# Reading a binding site on the ATP synthase epsilon chain, one substitution at a time

The most distinctive residue of this site is a glutamate. It sits on a helix of the target, an acidic side chain on a face that otherwise offers mostly leucines and other nonpolar residues. A binder that settles here has to satisfy that charge and cover the greasy surface around it.

The target is the ATP synthase epsilon chain from an unclassified member of Candidatus Melainabacteria. The epsilon chain belongs to the rotating part of the enzyme that makes ATP.

Target sequence: MKTFKLKVITPNAIVLDTNVEQIIARSIDGEIGILPDHTPLITPLSIAPFQYWEAGDRKVAAVLGGMMEVSKEGVTIISDHAALAENIDTVVADKEKELAEAKLAQKKDKIDIQKAEMELTRLLVMLEAVELAKRLKSTRVG

The binder is a nanobody, a single antibody domain that makes contact mainly through three loops, CDR1, CDR2 and CDR3. Residues are numbered sequentially along each chain shown, not by an antibody scheme.

Starting binder sequence: EVQLVESGGGVVQPGGSLRLSCVASRIIVSQNPMAWYRQTPGNQRDWLATITSGGRTVYADSVKGRFTVSRDNAKNTVYLQMNSLRPEDTALYYCRDINNGYWGQGTLVTVSS

Co-folded model of the target and the binder:
Amino acid sequence: MKTFKLKVITPNAIVLDTNVEQIIARSIDGEIGILPDHTPLITPLSIAPFQYWEAGDRKVAAVLGGMMEVSKEGVTIISDHAALAENIDTVVADKEKELAEAKLAQKKDKIDIQKAEMELTRLLVMLEAVELAKRLKSTRVG
Amino acid sequence: EVQLVESGGGVVQPGGSLRLSCVASRIIVSQNPMAWYRQTPGNQRDWLATITSGGRTVYADSVKGRFTVSRDNAKNTVYLQMNSLRPEDTALYYCRDINNGYWGQGTLVTVSS
Repeated sequence: MKTFKLKVITPNAIVLDTNVEQIIARSIDGEIGILPDHTPLITPLSIAPFQYWEAGDRKVAAVLGGMMEVSKEGVTIISDHAALAENIDTVVADKEKELAEAKLAQKKDKIDIQKAEMELTRLLVMLEAVELAKRLKSTRVG
Repeated sequence: EVQLVESGGGVVQPGGSLRLSCVASRIIVSQNPMAWYRQTPGNQRDWLATITSGGRTVYADSVKGRFTVSRDNAKNTVYLQMNSLRPEDTALYYCRDINNGYWGQGTLVTVSS
């Protein structure tokens, strides 16, 4: 099966560096599916779950905005924060989400609101990625 | 350029209901996290609710059980259904595109006798 390289890079780590058969990403303008030999492009990504197929397994990562570059060498995603669904502790994420809700509900200047809003949004998308990963595994039985 | 246009505001009696609409252009609301805020004079904007691209919703405690966010993908519109309205809900209501940081112009809701 034909594959291409997928890298997901954050300031702190290379979160993913693997060969994949396909990805589905959410651009701010719509959903984009990438297969081998896709035409080059660069696009901003939405704050949303990202799907990829690694060795036939459909997997999910939370990608919290950023940029995706598709080239002849593969796909590179650069984001301030990314997490593989399999590595997300939902109990911790749920508790952190509750704290982020409280912070956002507390009134501050516009800069504090932006930071608290992004923190809450990141945690919501992390939980969404786990839910999607569970749903995809239940549909692969067979 | 992203544009967000709120509508549906008006004058309503306490206990009444209104549905606000936010029509988006140049983004797809089902692909982007969106939020509702409100603002009273002299105060910062208060967060009310967030809806993610996947449809997960979360609400501020002050509006839980009374307000509901939904969307209509065919119309590229986000809604805020407001029930059991109170005088303290009187405010200018804003739709927000979280990923790109854009705000709408706002729609005024007045709750009074």

The structures are models, and every verdict on binding comes from a predicted score for the interface; nothing here is measured.

The glutamate is the target's Glu117. In the starting model, the binder's Arg96 (CDR3) forms a salt bridge with it, Tyr37 (framework) hydrogen-bonds to it, and Ile98 (CDR3) packs against it. Nearby, Trp47 and several CDR2 residues lie along the target's Leu104, Leu120, Leu124 and Leu127. CDR1 reaches the target's loops and strands around Arg26, Ile28 and Ile47. Each step below is compared with the current lead, the best design so far.

## Step 1: Asn32Ser + Gly54Arg + Arg96Gly + Ile98Val

With these four substitutions, binding is predicted to come out far weaker than for the current lead. In the lead, Asn32 hydrogen-bonds to Ser46 and to the backbone of Ile28, Gly54 makes a backbone hydrogen bond to Glu128, and Arg96 and Ile98 meet Glu117. The variant has no dependable modelled placement, so its new contacts can't be read. One likely contributor is Arg96Gly, which removes the positive charge facing Glu117, but the four changes are not separated. The starting design remains the lead.

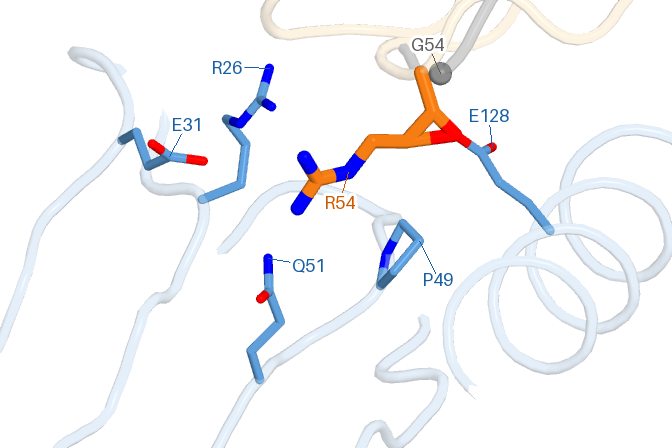
Close-up of Gly54Arg near the target's Arg26, Pro49 and Glu128, with the old side chain in gray, the new one in orange and the target's residues in blue. In every panel, a dashed line is a polar contact in that particular model; some don't hold up in repeat predictions, and the text doesn't count them.

## Step 2: Ser53His + Ile98Leu

If we introduce this pair, what we will see is much looser predicted binding. Ser53, in CDR2, hydrogen-bonds to the target's Arg26, while Ile98 packs on Glu117 and Thr121. Again the model gives no trustworthy position for either new side chain. Histidine is much bulkier than serine, which may disturb the contact with Arg26, though the leucine could matter too. The lead is unchanged.

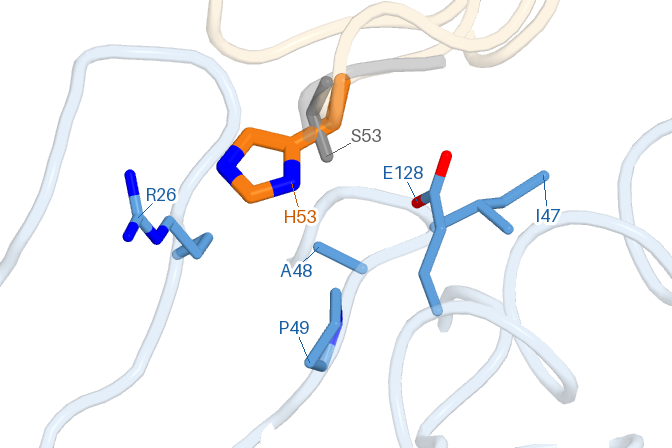
Close-up of Ser53His near the target's Arg26, Ile47, Ala48 and Glu128.

## Step 3: Val58Arg

Provided Val58Arg is present, the binder's hold on the target is predicted to loosen greatly. Val58, in CDR2, packs on Glu101 and Leu124. The arginine keeps that packing and even adds a salt bridge with Glu101, but it also lies close to the target's Lys97. Repulsion between these two positive charges probably offsets the new attraction. This is a lone substitution, so the predicted loss belongs to it, and the lead stays as it was.

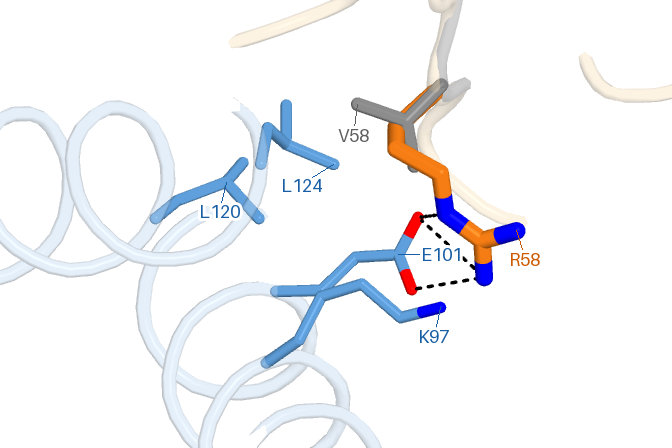
Close-up of Val58Arg near the target's Lys97, Glu101 and Leu124.

## Step 4: Pro33Asn + Ser53Lys

Binding to the target after Pro33Asn + Ser53Lys: greatly reduced, tentatively, by prediction. Pro33, in CDR1, packs on Ile47 and Thr121; Ser53 hydrogen-bonds to Arg26. The modelled pose of the variant is too uncertain to show what replaces these contacts. Lysine at position 53 would bring a positive charge towards the target's Arg26, a plausible source of trouble, but the asparagine can't be cleared. Neither substitution is kept.

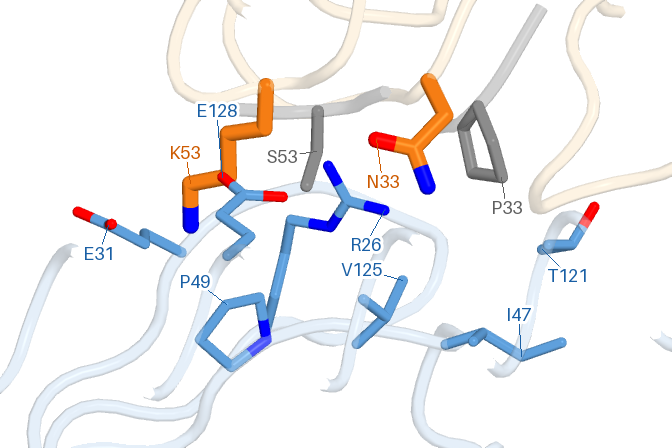
Close-up of Ser53Lys and Pro33Asn near the target's Arg26, Ile47, Thr121 and Glu128.

## Step 5: Gln31Met + Val58Gly

Predicted binding strength for the Gln31Met + Val58Gly variant seems higher than for the current lead. Met31, in CDR1, keeps what Gln31 had: packing on Arg26 and Gly30, and a backbone hydrogen bond to Ser46. Gly58 gives up most of valine's contact with Glu101 and Leu124. Around it, however, Tyr59 gains a backbone hydrogen bond to Glu101 and Trp47 now packs on Ala105. The smaller residue may let its neighbors sit closer, although the pair was not split. Both substitutions carry forward in the new lead.

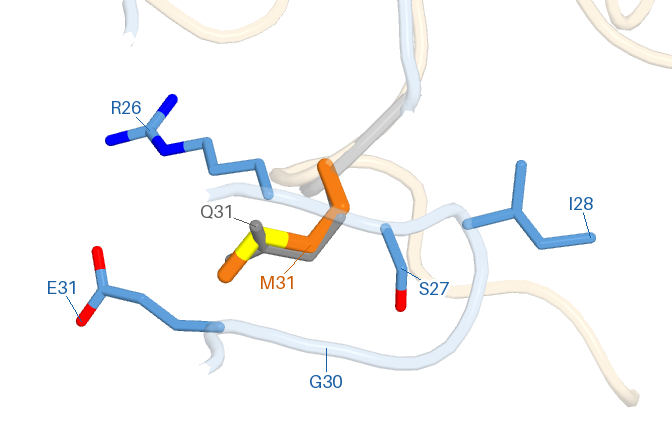
Close-up of Gln31Met near the target's Arg26, Ile28 and Gly30.

## Step 6: Thr50Ile + Arg56Ala

With Thr50Ile + Arg56Ala, binding is predicted to come out far weaker than for the current lead. Both positions are in CDR2. Ile50 still packs on Leu124 and adds Leu120. Arg56 had packed on Leu124, Leu127 and Glu128 and formed a salt bridge with Glu131; Ala56 loses Leu127 and the salt bridge. Alanine's short side chain probably covers too little of this surface, but the isoleucine's share is unknown. The lead stands.

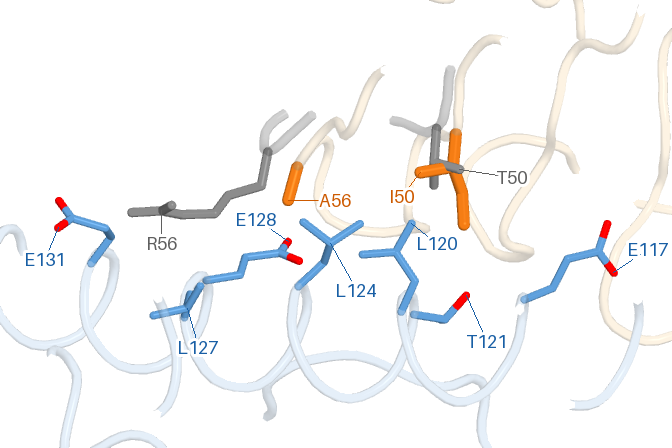
Close-up of Arg56Ala and Thr50Ile near the target's Leu120, Leu124, Leu127 and Glu131.

## Step 7: Asn32His

If we introduce Asn32His, what we will see is steady predicted binding. His32, in CDR1, keeps the side-chain hydrogen bond to the backbone of Ile28 and also packs on that residue. Since histidine, like asparagine, is polar and can hydrogen-bond, the even result is reasonable. Without a predicted gain, the substitution is not carried forward.

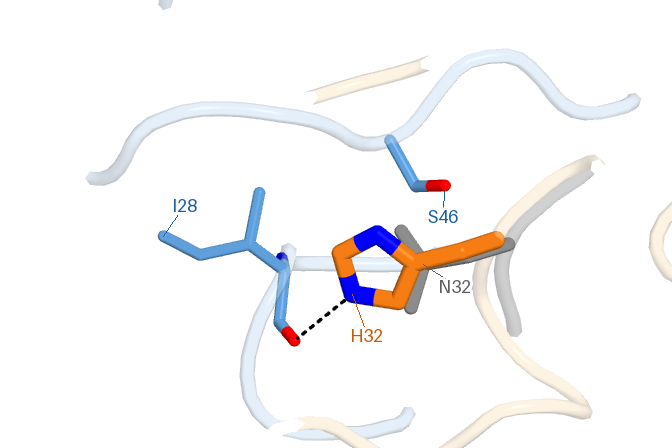
Close-up of Asn32His near the target's Ile28 and Ser46.

## Step 8: Ile28Val + Thr52Asp + Ser53Tyr + Tyr59Val

Provided these four substitutions are present, the binder's hold on the target is predicted to loosen greatly. In the lead, Ile28 packs on Asp29, Thr52 packs on Leu124 and Val125 and hydrogen-bonds to Glu128, Ser53 bonds to Arg26, and Tyr59 makes its backbone bond to Glu101. The variant's pose can't be relied on. Thr52Asp would set one acid against another, Glu128, which may contribute; the other three remain untested alone. The lead does not change.

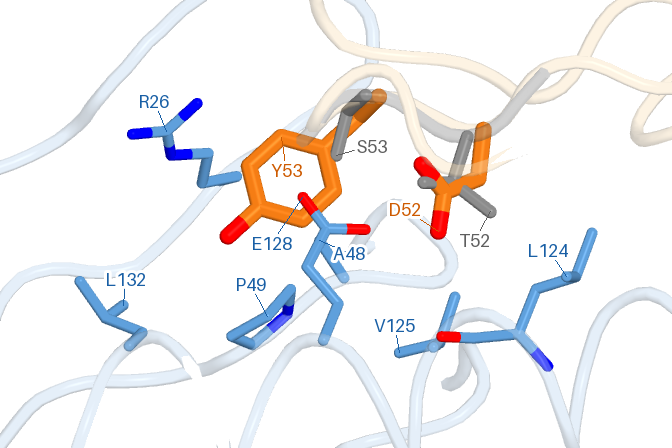
Close-up of Ser53Tyr and Thr52Asp near the target's Arg26, Leu124, Val125 and Glu128.

## Step 9: Asn99Gln

Binding to the target after Asn99Gln: improved, tentatively, by prediction. Asn99, in CDR3, only grazes Ile28, Leu45, Ser46 and Ile47. Gln99 hydrogen-bonds through its side chain to the backbone of Leu45 and Ile47, and packs on Ser46 and Ile47. The same amide group on a longer side chain probably reaches the target better. As the only substitution in this step, it earns the predicted gain and joins the lead.

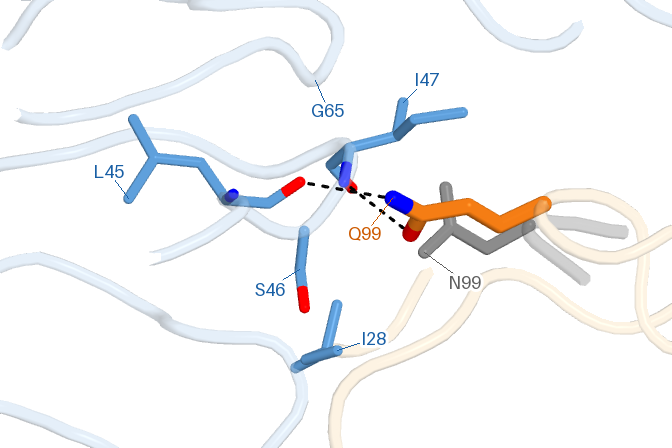
Close-up of Asn99Gln near the target's Leu45, Ser46 and Ile47.

## Step 10: Ala35Ser + Arg56Lys + Gly58Pro + Arg96Lys

Predicted binding strength for this four-substitution variant seems far lower than for the current lead. Several contacts look healthy: Ser35 hydrogen-bonds to Glu117, Lys56 forms a salt bridge with Glu131, and Lys96 keeps the one with Glu117. Pro58 packs on Leu120 and Leu124. Yet Trp47 loses Glu101 and Ala105, and Thr50 loses Leu124. Proline's bulk in place of glycine may push these neighbors away, but the step can't prove it. All four are dropped.

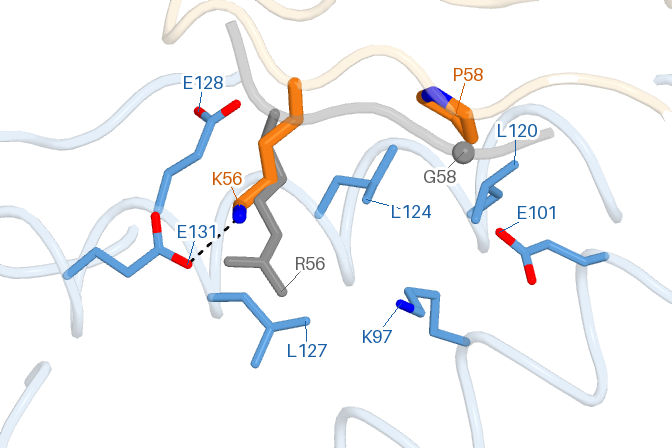
Close-up of Arg56Lys and Gly58Pro near the target's Glu101, Leu120, Leu124 and Glu131.

## Step 11: Arg96Thr + Ile98Met

With Arg96Thr + Ile98Met, binding is predicted to come out far weaker than for the current lead. Met98 still packs on Glu117, as Ile98 did. Thr96 makes no lasting contact with the target, so the salt bridge to Glu117 is gone. An uncharged threonine can't replace arginine's attraction to that acid, which is the likelier problem, though the two changes came together. The lead is retained.

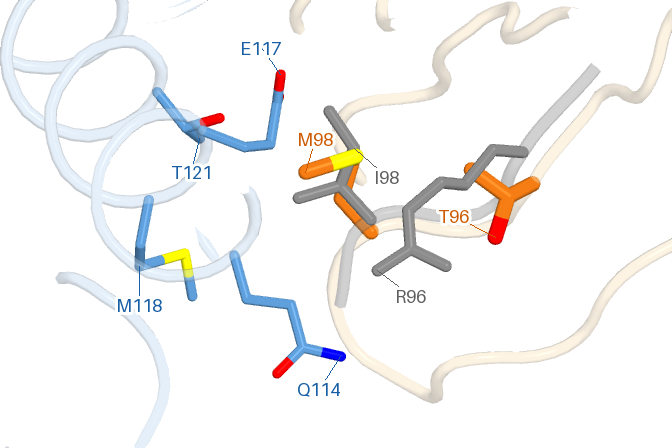
Close-up of Ile98Met and Arg96Thr near the target's Glu117, Met118 and Thr121.

## Step 12: Val29Ile

If we introduce Val29Ile, what we will see is steady predicted binding. Position 29 belongs to CDR1 but has no lasting contact with the target, before or after. One nonpolar side chain replaces a similar one away from the interface, so little change is expected. The lead keeps its valine.

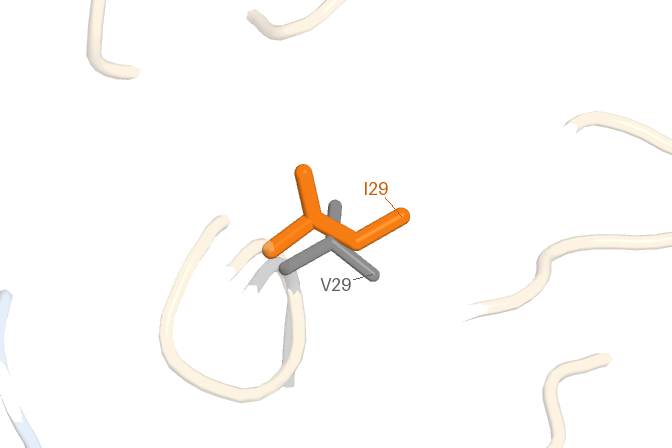
Close-up of Val29Ile, with no target residue close enough to be drawn.

## Step 13: Thr50Tyr + Arg96His

Provided Thr50Tyr + Arg96His is present, the binder's hold on the target is predicted to loosen greatly. Thr50 packs on Leu124, and Arg96 pairs with Glu117. No reliable arrangement emerges for the new side chains. Histidine is often uncharged near neutral pH, so it may be a poorer partner for Glu117; the much larger tyrosine is an equally open suspect. Both are set aside.

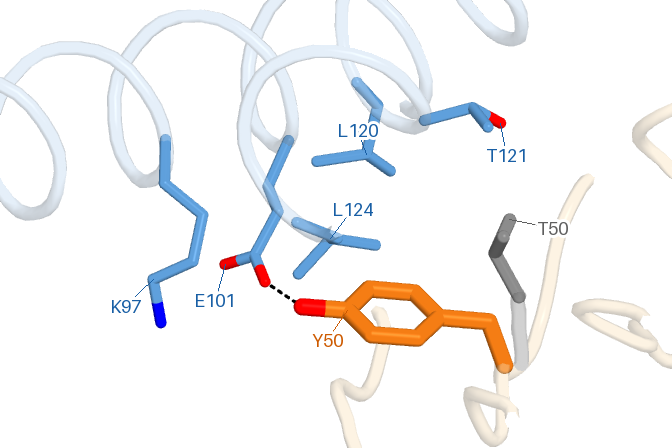
Close-up of Thr50Tyr near the target's Lys97, Glu101, Leu120 and Leu124.

## Step 14: Tyr59Phe + Arg96Lys

Binding to the target after Tyr59Phe + Arg96Lys: unchanged, tentatively, by prediction. Phe59 keeps the hydrogen bond to Glu101, which comes from the backbone and doesn't need tyrosine's hydroxyl. Lys96 keeps both the packing and the salt bridge with Glu117. Lysine's positive charge probably suffices here. The pair is not adopted.

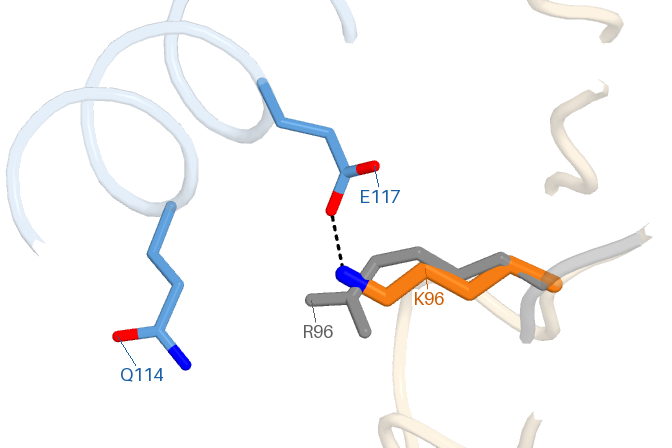
Close-up of Arg96Lys near the target's Gln114 and Glu117.

## Step 15: Ser53Thr + Gly54Asn

Predicted binding strength for the Ser53Thr + Gly54Asn variant seems plainly lower than for the current lead. Thr53 trades the hydrogen bond to Arg26 for packing on Ala48. Asn54 bonds to Arg26 itself, packs on Pro49 and Glu128, and keeps the backbone bond to Glu128. On contacts alone this looks like a fair exchange, so they don't explain the result. The lead keeps Ser53 and Gly54.

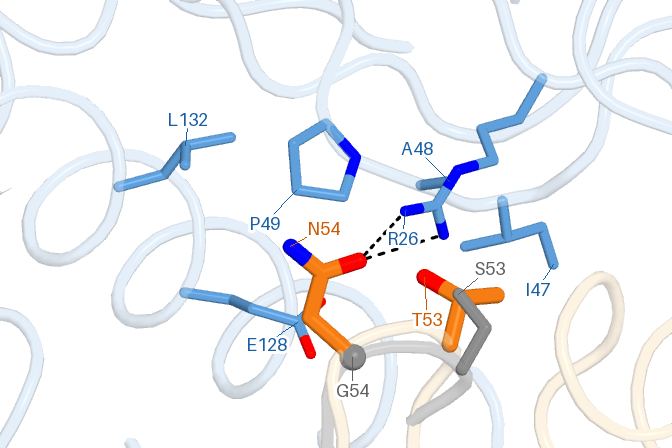
Close-up of Ser53Thr and Gly54Asn near the target's Arg26, Ala48, Pro49 and Glu128.

## Step 16: Ile28Tyr + Ala35Lys

With Ile28Tyr + Ala35Lys, binding is predicted to come out far weaker than for the current lead. Both original residues, in CDR1, touch the target only lightly: Ile28 at Asp29, Ala35 at Glu117. The variant's placement is unclear. Both new side chains are much larger, and there may be no room for one or both. Neither enters the lead.

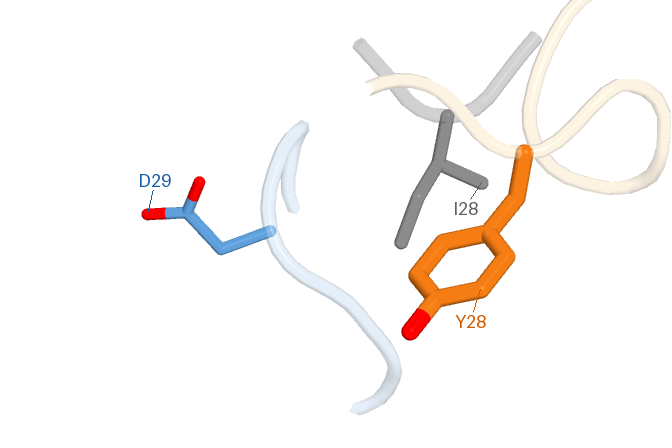
Close-up of Ile28Tyr near the target's Asp29.

## Step 17: Pro33Val + Arg56Ile + Thr57Ala + Asn100Phe

If we introduce these four substitutions, what we will see is tighter predicted binding. Val33 keeps the packing on Ile47 and Thr121. Ile56 gives up a salt bridge with Asp94 but still packs on Leu124 and Leu127, and adds Glu128. Ala57 gains a backbone hydrogen bond to Lys97. Phe100, in CDR3, packs on Ile28, where Asn100 had no lasting contact. More nonpolar surface against nonpolar neighbors is a reasonable explanation, but the credit can't be divided. All four carry forward.

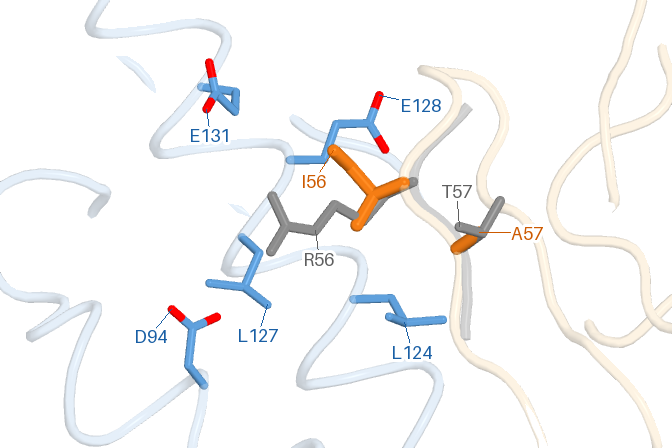
Close-up of Arg56Ile and Thr57Ala near the target's Asp94, Leu124, Leu127 and Glu128.

## The final design

The variant from Step 17 is the overall best, with predicted binding far stronger than the starting design's. It combines Gln31Met, Pro33Val, Arg56Ile, Thr57Ala, Val58Gly, Asn99Gln and Asn100Phe.

Final binder sequence: EVQLVESGGGVVQPGGSLRLSCVASRIIVSMNVMAWYRQTPGNQRDWLATITSGGIAGYADSVKGRFTVSRDNAKNTVYLQMNSLRPEDTALYYCRDIQFGYWGQGTLVTVSS

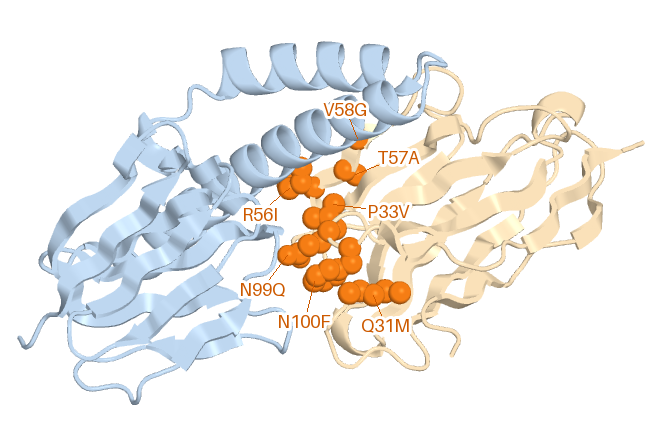
The whole final complex, with the target in pale blue, the binder in pale orange and the side chains that differ from the start as orange spheres.

## What this target wants from a binder

The predictions favor a positive charge at binder position 96, facing the target's Glu117. Arginine serves, and lysine held level in Step 14; glycine, threonine and histidine appeared only in much weaker variants, always with other changes. Ile98 beside it is best left alone, since valine, leucine and methionine also appeared only in such company.

Along the leucine-rich helices, they favor nonpolar cover at position 56 that reaches Leu124 and Leu127. Isoleucine does this in the final design; alanine, which lost Leu127, came in a much weaker pair. Position 58 seems to want glycine: arginine alone was costly, and proline came in a poor combination. Thr50 and Thr52 are safest kept.

Near Ile47, position 99 favors glutamine, the clearest single gain. Position 33 suits a compact nonpolar residue, and an aromatic at 100 may help by covering Ile28. Ser53 and Gly54 look best small and unchanged, although their replacements were never tested alone.

Above all, avoid placing like charges together, and don't judge a substitution by its new contacts alone: Val58Arg gained a salt bridge and still fared far worse in prediction.